The target is a bacterial transcriptional regulator of the LysR family. Its binding site is a mostly helical surface on which hydrophobic side chains lie among charged ones.

Target sequence: MSLVQLEYFVAIAEEGNIGRAAKRLHVSQPPLSRQLKSLEEELGADLFKRTPRGVQLLPHGKRFLEHARRILAEVEQAKICLAPLASHRPA

The starting design is a 73-residue minibinder, two helices joined by a loop: SSSIIISAIYNALDAILDGIIIILRAALSRGRRRGGRGDGRRTDRLLDKAFNASLNALRLLRKLIEALRAASS

Backbone model:
């Protein structure tokens, strides 16, 4: 699993649609779908079901989304705190 | 002069992220090992524990980074 897979998962969950998530992330749809499938295979569980309008979170997907958001936020805060140590010069 | 420490912090972050997958796969495998019964509550509790442990590890890492920033001033 990677931060990219978590970011892709959250975008798809929030948009409810893989095409809209791809547009939001500025990526094409095939790599987005591939990374989501890879994440589900690694977890051994489906996170979404297909619907007429796109995708809908399954119960494990809803719990995974709650946790994924918290993990991504904490990673971002750690990066912000680390940036001054990695560089003492402003950009 | 802190490049070794910064590299160690990035390595710790990567290890935490890799550990999340290992723990989550173990939790899901345990929930399914007994014939695929609908033990979603046990699986959800194992996932919650795994995510909470991972989140706590990230928070400790952030506190270490904050302490290093304070000491470097």

On the target, Leu43, Phe64, Ile71, Val75, Leu82 and Leu85 offer nonpolar surface, while Arg63, His67, Arg70 and Glu74 offer polar partners. Every structure and outcome here comes from computation, not measurement. Each mutant carries substitutions in the binder and is compared with the baseline, the best design so far.

Q: Would swapping the starting design for the Gly38→Pro mutant improve our hit?

A: Yes, a predicted improvement, and Pro38 enters the baseline. Neither residue makes steady contact with the target from this loop position. Elsewhere, binder Asp48 settles against target His67, and binder Leu28 leaves target Ala45. Proline may help by stiffening the loop, but the contacts give no clear explanation.

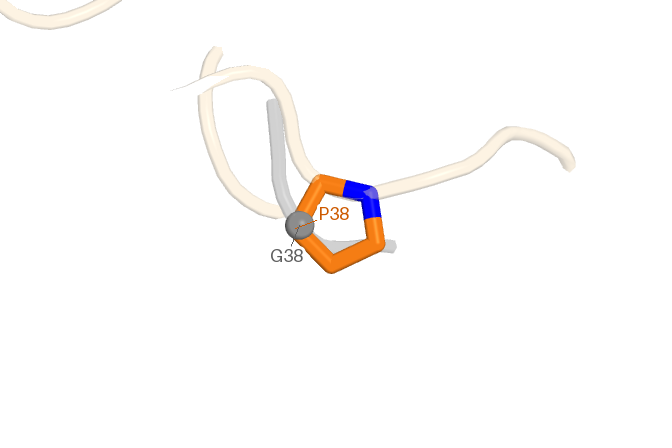
Gly38→Pro, with no target residue near enough to draw; close-ups show old side chains in gray, new ones in orange and target residues in blue. Each close-up shows one of several predicted models, with close polar atoms joined by dashes; the text follows the consensus of the predictions, so the two can differ.

Q: What happens to binding in the Leu55→Arg mutant?

A: It is predicted to drop sharply, so the baseline stands. Leu55, on the binder's second helix, rests against target Arg70 and Ile71. With arginine there, the binder cannot be placed reliably, leaving no new contacts to read. A positive charge beside target Arg70 may be hard for this version of the binder to accommodate.

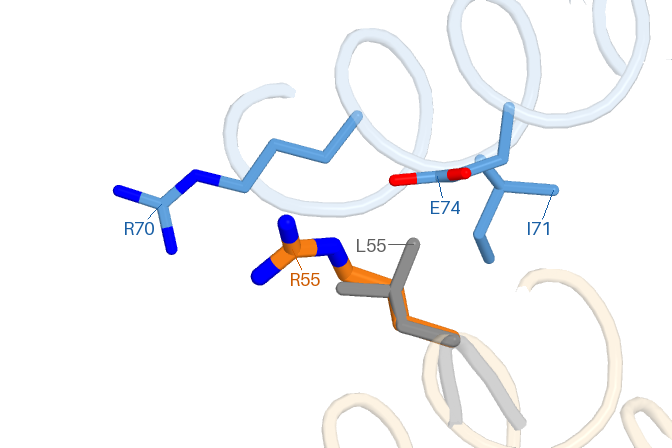
Leu55→Arg with target Arg70, Ile71 and Glu74.

Q: If the mutant with Ser2→Asn and Leu13→Ile were built, would it be expected to beat the baseline?

A: Most likely, yes, and both first-helix substitutions are kept. Ser2 only grazes target Leu85, whereas Asn2 hydrogen-bonds to its backbone. Ile13 keeps leucine's contact with target Val75 and adds target Leu3. The longer polar side chain and the differently branched hydrophobic one may each fit better, but we cannot divide the credit.

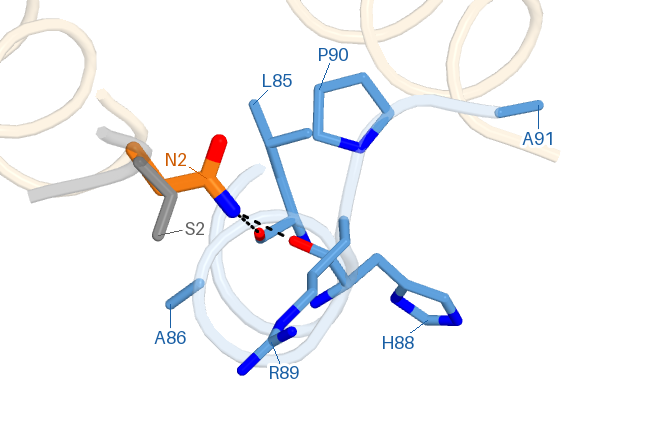
Ser2→Asn near the target's C-terminal stretch, including Leu85 and Ala86.

Q: Does binding survive Tyr10→Phe and Arg25→Lys intact?

A: No, it is predicted to weaken greatly, and both are dropped. On the first helix, Phe10 retains tyrosine's contact with target Lys79 and adds target Leu82. Lys25 lies against target Glu42 and Leu43 but lacks arginine's hydrogen bond to the Glu42 backbone. That loss is a plausible cause, although removing the tyrosine hydroxyl could also matter.

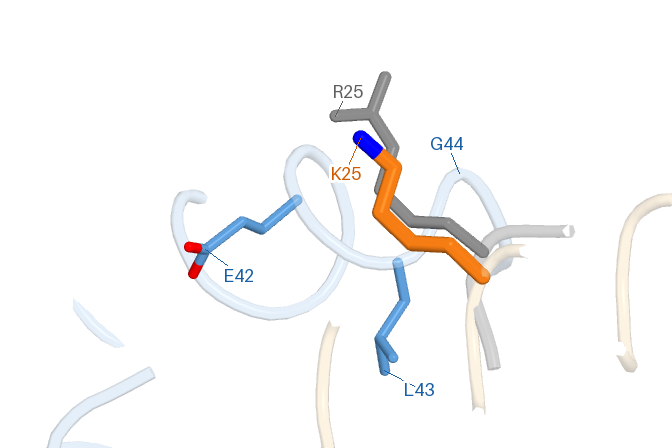
Arg25→Lys with target Glu42, Leu43 and Gly44.

Q: Would trading the baseline for the Leu17→Met mutant give us a better hit?

A: No, a predicted setback, so leucine stays. From the first helix, Leu17 touches target Met1, Ser2 and Leu3. Methionine keeps Leu3 but trades the others for target Ile71, and binder Asp18 loses its hydrogen bond to the target's Met1 backbone. Branched leucine seems better at holding the target's N-terminus.

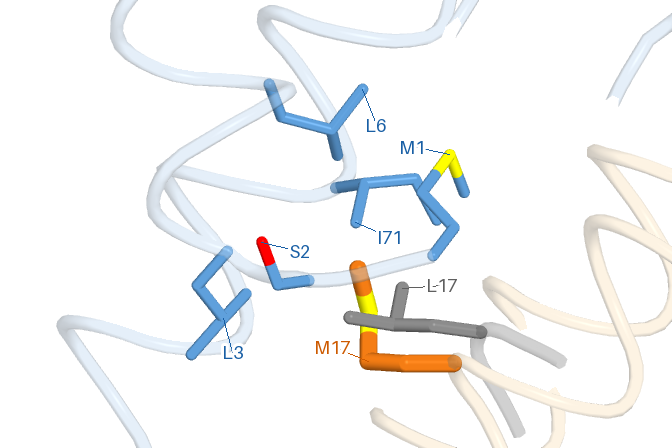
Leu17→Met with target Met1, Ser2, Leu3, Leu6 and Ile71.

Q: What happens to binding with Arg32→Lys and Asp48→Glu?

A: It is expected to fall a long way, and neither is kept. Position 32, on the first helix, only skims the target with either residue. On the second helix, Asp48 forms a salt bridge with target Arg63 and a hydrogen bond to target His67, while Glu48 merely brushes His67. Binder Asp44 picks up a bridge to Arg63, apparently too little compensation. Glutamate's extra carbon may put the same charge in a less useful place.

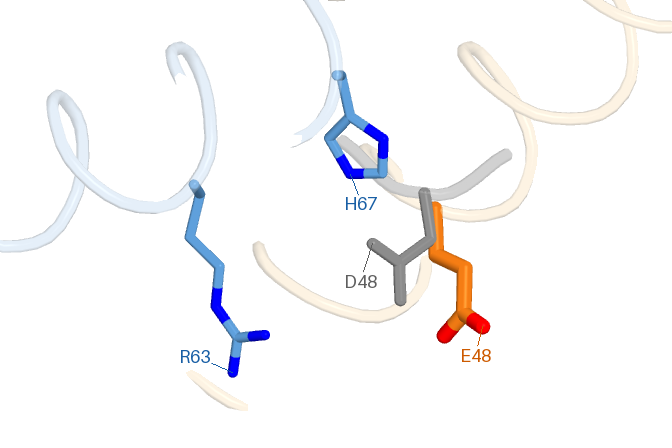
Asp48→Glu with target Arg63 and His67.

Q: Assuming we built the mutant with Arg32→Lys and Ala71→Arg, would it be expected to outbind the baseline?

A: Probably not; they are predicted to be about even, and the baseline stays. Lys32 gives up arginine's faint contact with target Gly44 and Ala45. Binder position 71, near the end of the second helix, has no steady target partner either way. Since Lys32 is tolerated here, Asp48→Glu becomes the likelier cause of the previous loss.

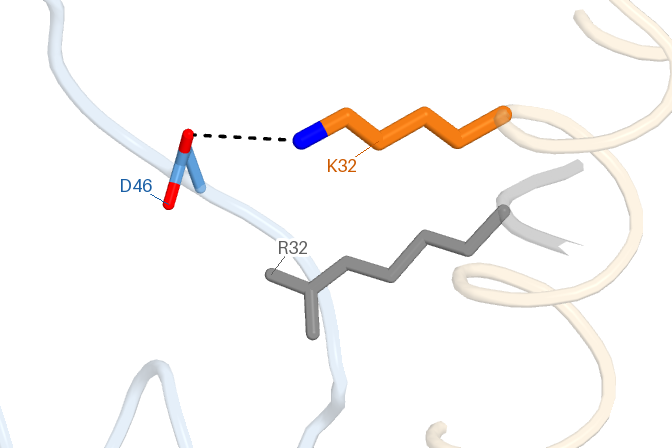
Arg32→Lys near target Asp46, with the old binder laid onto the new pose.

Q: Does binding come through Phe51→Ile intact?

A: No, it is expected to weaken, so Phe51 remains. Its ring reaches from the second helix across target Phe64, His67 and Ile71, whereas isoleucine reaches only His67. Binder Leu47 also loses its packing against target Arg63. The smaller side chain probably cannot cover this broad patch, hydrophobic though it is.

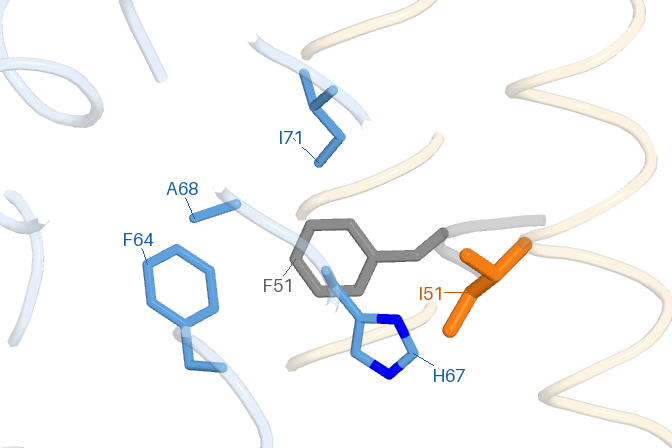
Phe51→Ile with target Phe64, His67, Ala68 and Ile71.

Q: Would replacing the baseline with the Leu28→Phe mutant improve our hit?

A: Yes, a computed improvement, and Phe28 is carried forward. Leucine at this first-helix position touches target Ala45 and His60. Phenylalanine keeps both and reaches target Leu43, suggesting that the ring fills space leucine leaves open. Binder Leu47 and Leu55 also gain packing, against target His67 and Glu74 respectively.

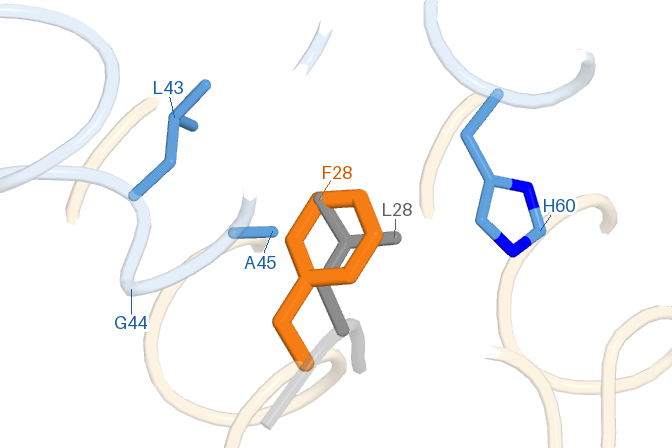
Leu28→Phe with target Leu43, Gly44, Ala45 and His60.

Q: What happens to binding in the mutant with Ile21→Gly and Ser54→Ala?

A: It is predicted to go up, and both join the baseline. Ile21, on the first helix, sits against target Met1, Glu42 and Leu43, which glycine hardly reaches. Position 54, on the second, grazes target Ile71 before and after. These contacts do not explain the gain. Removing bulk might ease the fit, or alanine might steady its helix, but neither substitution is tested alone.

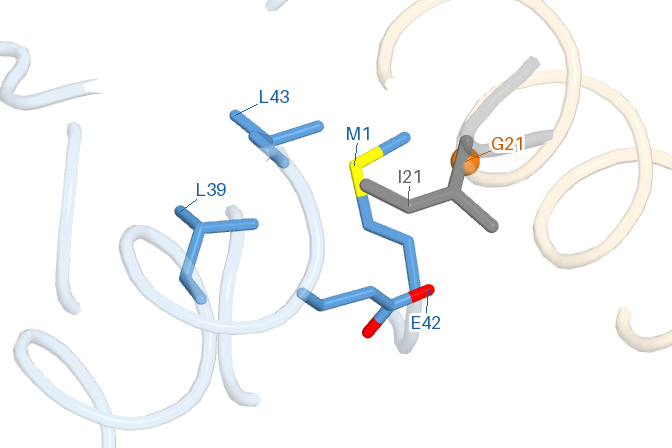
Ile21→Gly with target Met1, Leu39, Glu42 and Leu43.

Q: Were the mutant with Ile9→Glu and Arg25→Lys built, would it beat the baseline?

A: Probably not; it is predicted to fall far short, and both are discarded. Glu9, on the first helix, still meets target Leu82, but puts a charge where isoleucine offers a hydrophobic match. Lys25 keeps target Leu43 while losing the hydrogen bonds to the backbone of target Glu41 and Glu42. Either could hurt, and Lys25 has now appeared in two large predicted losses.

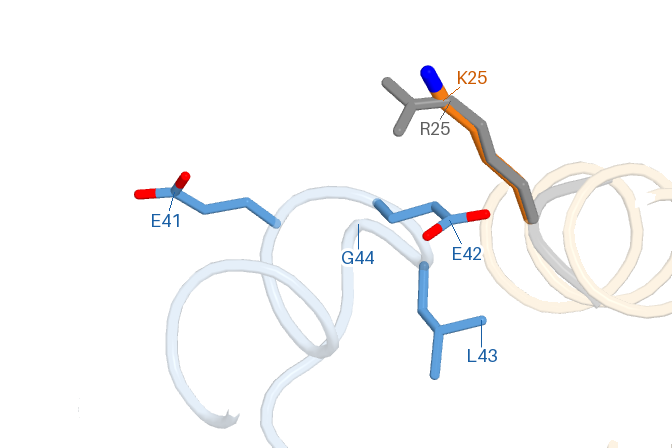
Arg25→Lys with target Glu41, Glu42, Leu43 and Gly44.

Q: Does binding survive Asp18→Lys and Leu55→Arg intact?

A: Yes, it is predicted to hold about level, which leaves the baseline unchanged. Like Asp18, Lys18 on the first helix hydrogen-bonds to the backbone of target Met1, using its own backbone to do so. Arg55 keeps leucine's contacts with target Arg70 and Ile71, despite the like charge of Arg70.

Recall that Leu55→Arg alone fares far worse on an earlier baseline. Lys18 or the substitutions adopted since may make the difference, so charge repulsion cannot be the whole story.

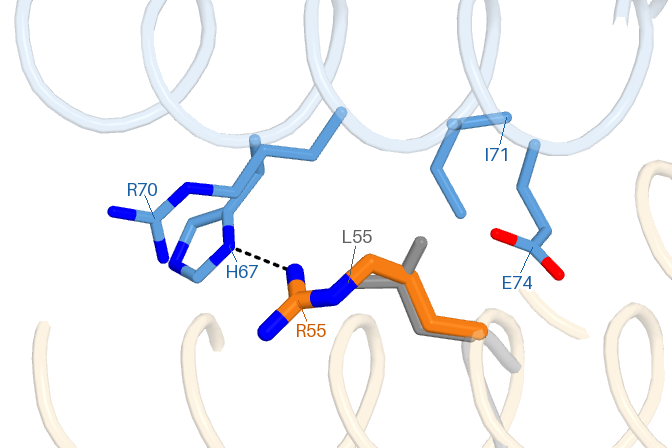
Leu55→Arg with target His67, Arg70, Ile71 and Glu74.

Q: Would switching to the mutant with Leu47→Ile and Asn56→Asp improve our hit?

A: No, it is modelled as a lateral change, and neither second-helix substitution is kept. Leu47 lightly touches target His60, Phe64 and His67, while Ile47 sits more firmly against target His60 and Arg63. Position 56 has no lasting target contact with either residue. Closer packing need not bring a predicted gain.

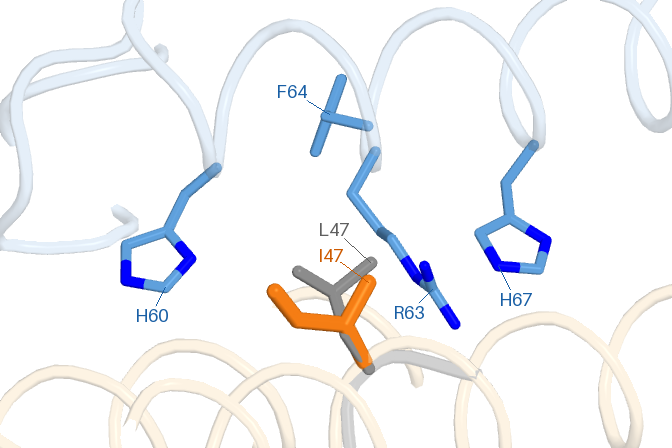
Leu47→Ile with target His60, Arg63, Phe64 and His67.

Q: What does Arg69→Ile do to binding?

A: Predicted binding stays put, and so does the baseline. Late in the second helix, Arg69 lies along target Cys81, Pro84 and Leu85, and isoleucine keeps the latter two. Arginine makes no salt bridge with the target here, which may be why its charge is dispensable.

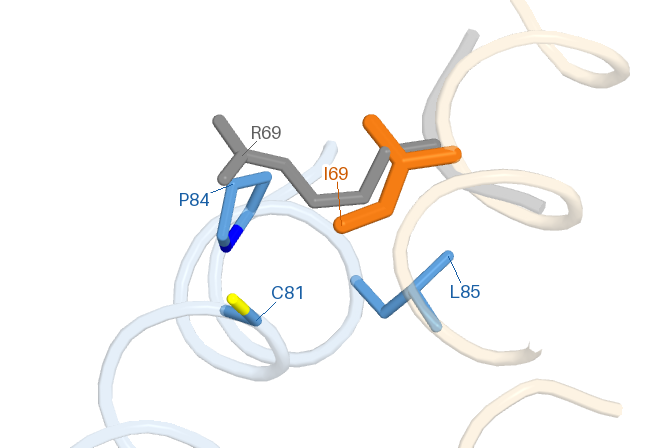
Arg69→Ile with target Cys81, Pro84 and Leu85.

Q: Assuming the mutant with Arg25→Tyr and Ala54→Thr were built, would it be expected to beat the baseline at binding the target?

A: Probably not; it is predicted to trail by a wide margin, so both are dropped. Tyr25 rests on target Leu43 and Gly44 but lacks arginine's hydrogen bonds to the target backbone. Thr54 presses against target Ile71, which alanine only grazes. Binder Leu17 also loses target Ser2, and binder Asp18 its bond to target Met1. Losing Arg25 is again a suspect, though added bulk at position 54 may contribute.

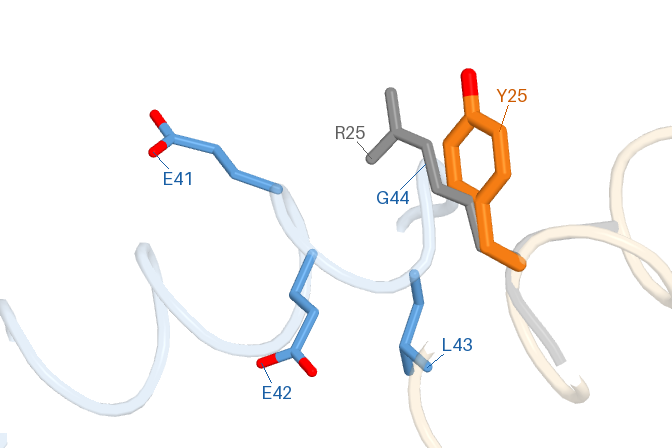
Arg25→Tyr with target Glu41, Glu42, Leu43 and Gly44.

Q: Is binding still intact after Arg59→Lys and Arg69→Ala?

A: Yes, it is predicted to be about the same, and the baseline stands. On the second helix, Lys59 still touches target Glu74, but sheds both arginine's salt bridge to it and the like-charge approach to target Arg70. Those effects may cancel. Ala69 scarcely reaches target Cys81 and Leu85, again suggesting that this position contributes little.

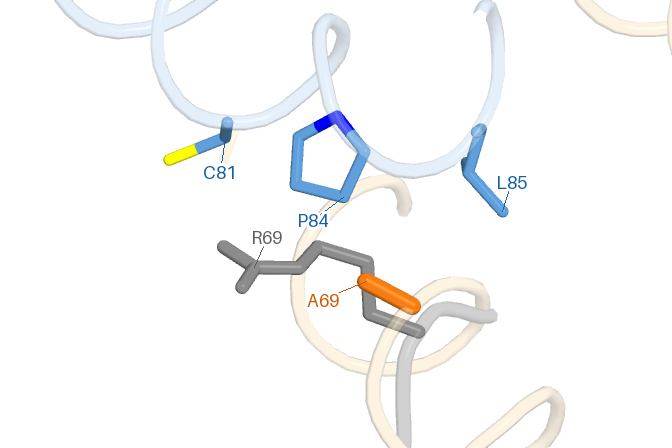
Arg69→Ala with target Cys81, Pro84 and Leu85.

Q: Would swapping the baseline for the Leu68→Phe mutant improve our hit?

A: No, the prediction is a sideways move, and leucine stays. Near the end of the second helix, phenylalanine turns a glancing contact with target Leu85 into closer packing. Binder Ile6 also gains that residue and binder Arg32 bonds to the backbone of target Gly44, while binder Arg69 loses target Cys81. Extra contact at this edge seems to add little.

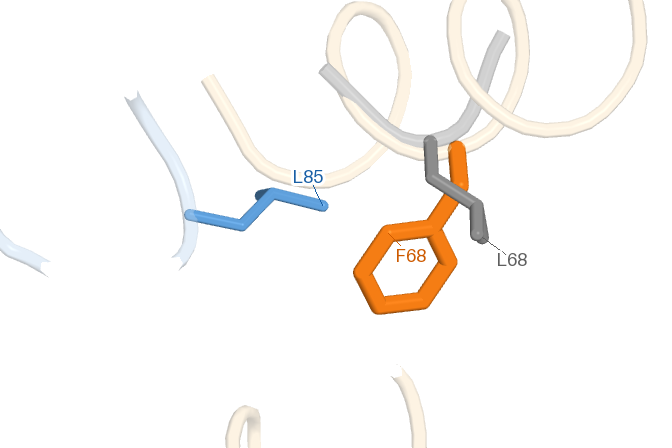
Leu68→Phe with target Leu85.

The best design overall is the baseline established by Ile21→Gly and Ser54→Ala, which also carries Gly38→Pro, Ser2→Asn, Leu13→Ile and Leu28→Phe. It is predicted to bind far better than the starting design, and its interface is modelled with confidence.

Final sequence: SNSIIISAIYNAIDAILDGIGIILRAAFSRGRRRGGRPDGRRTDRLLDKAFNAALNALRLLRKLIEALRAASS

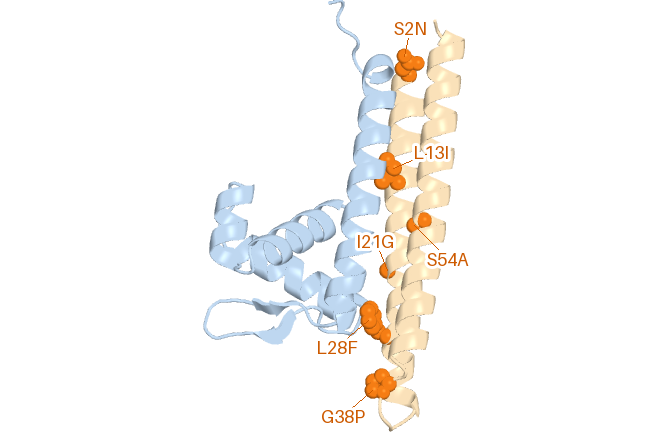
The final complex, with the target in pale blue, the binder in pale orange and side chains that differ from the start as orange spheres.

What, then, does this target want from a binder? The predictions favor a long hydrophobic face with aromatic rings at binder positions 28 and 51, the first against target Leu43, Ala45 and His60, the second across target Phe64, His67 and Ile71. They prefer leucine to methionine at binder position 17, beside the target's N-terminus. Binder Ile9, Ile13, Leu55, Leu58 and Ile65 extend that face along the target helix.

Among the polar contacts, the predictions favor binder Arg25, bonded to the backbone of target Glu41 and Glu42, and the short acid Asp48, facing target Arg63 and His67. Both preferences are inferred from paired substitutions. Proline in the binder's loop is favored too, as are Asn2 together with Ile13 and the small pair Gly21 and Ala54.

The predictions argue against replacing Arg25, lengthening Asp48 or shrinking Phe51. They also suggest caution with charge on the binder's hydrophobic face: Glu9 accompanies a large loss, and Arg55 is costly in one setting but tolerated in another. Binder positions 32, 47, 56, 59, 68, 69 and 71 appear more forgiving, though the substitutions tried there bring no predicted gain.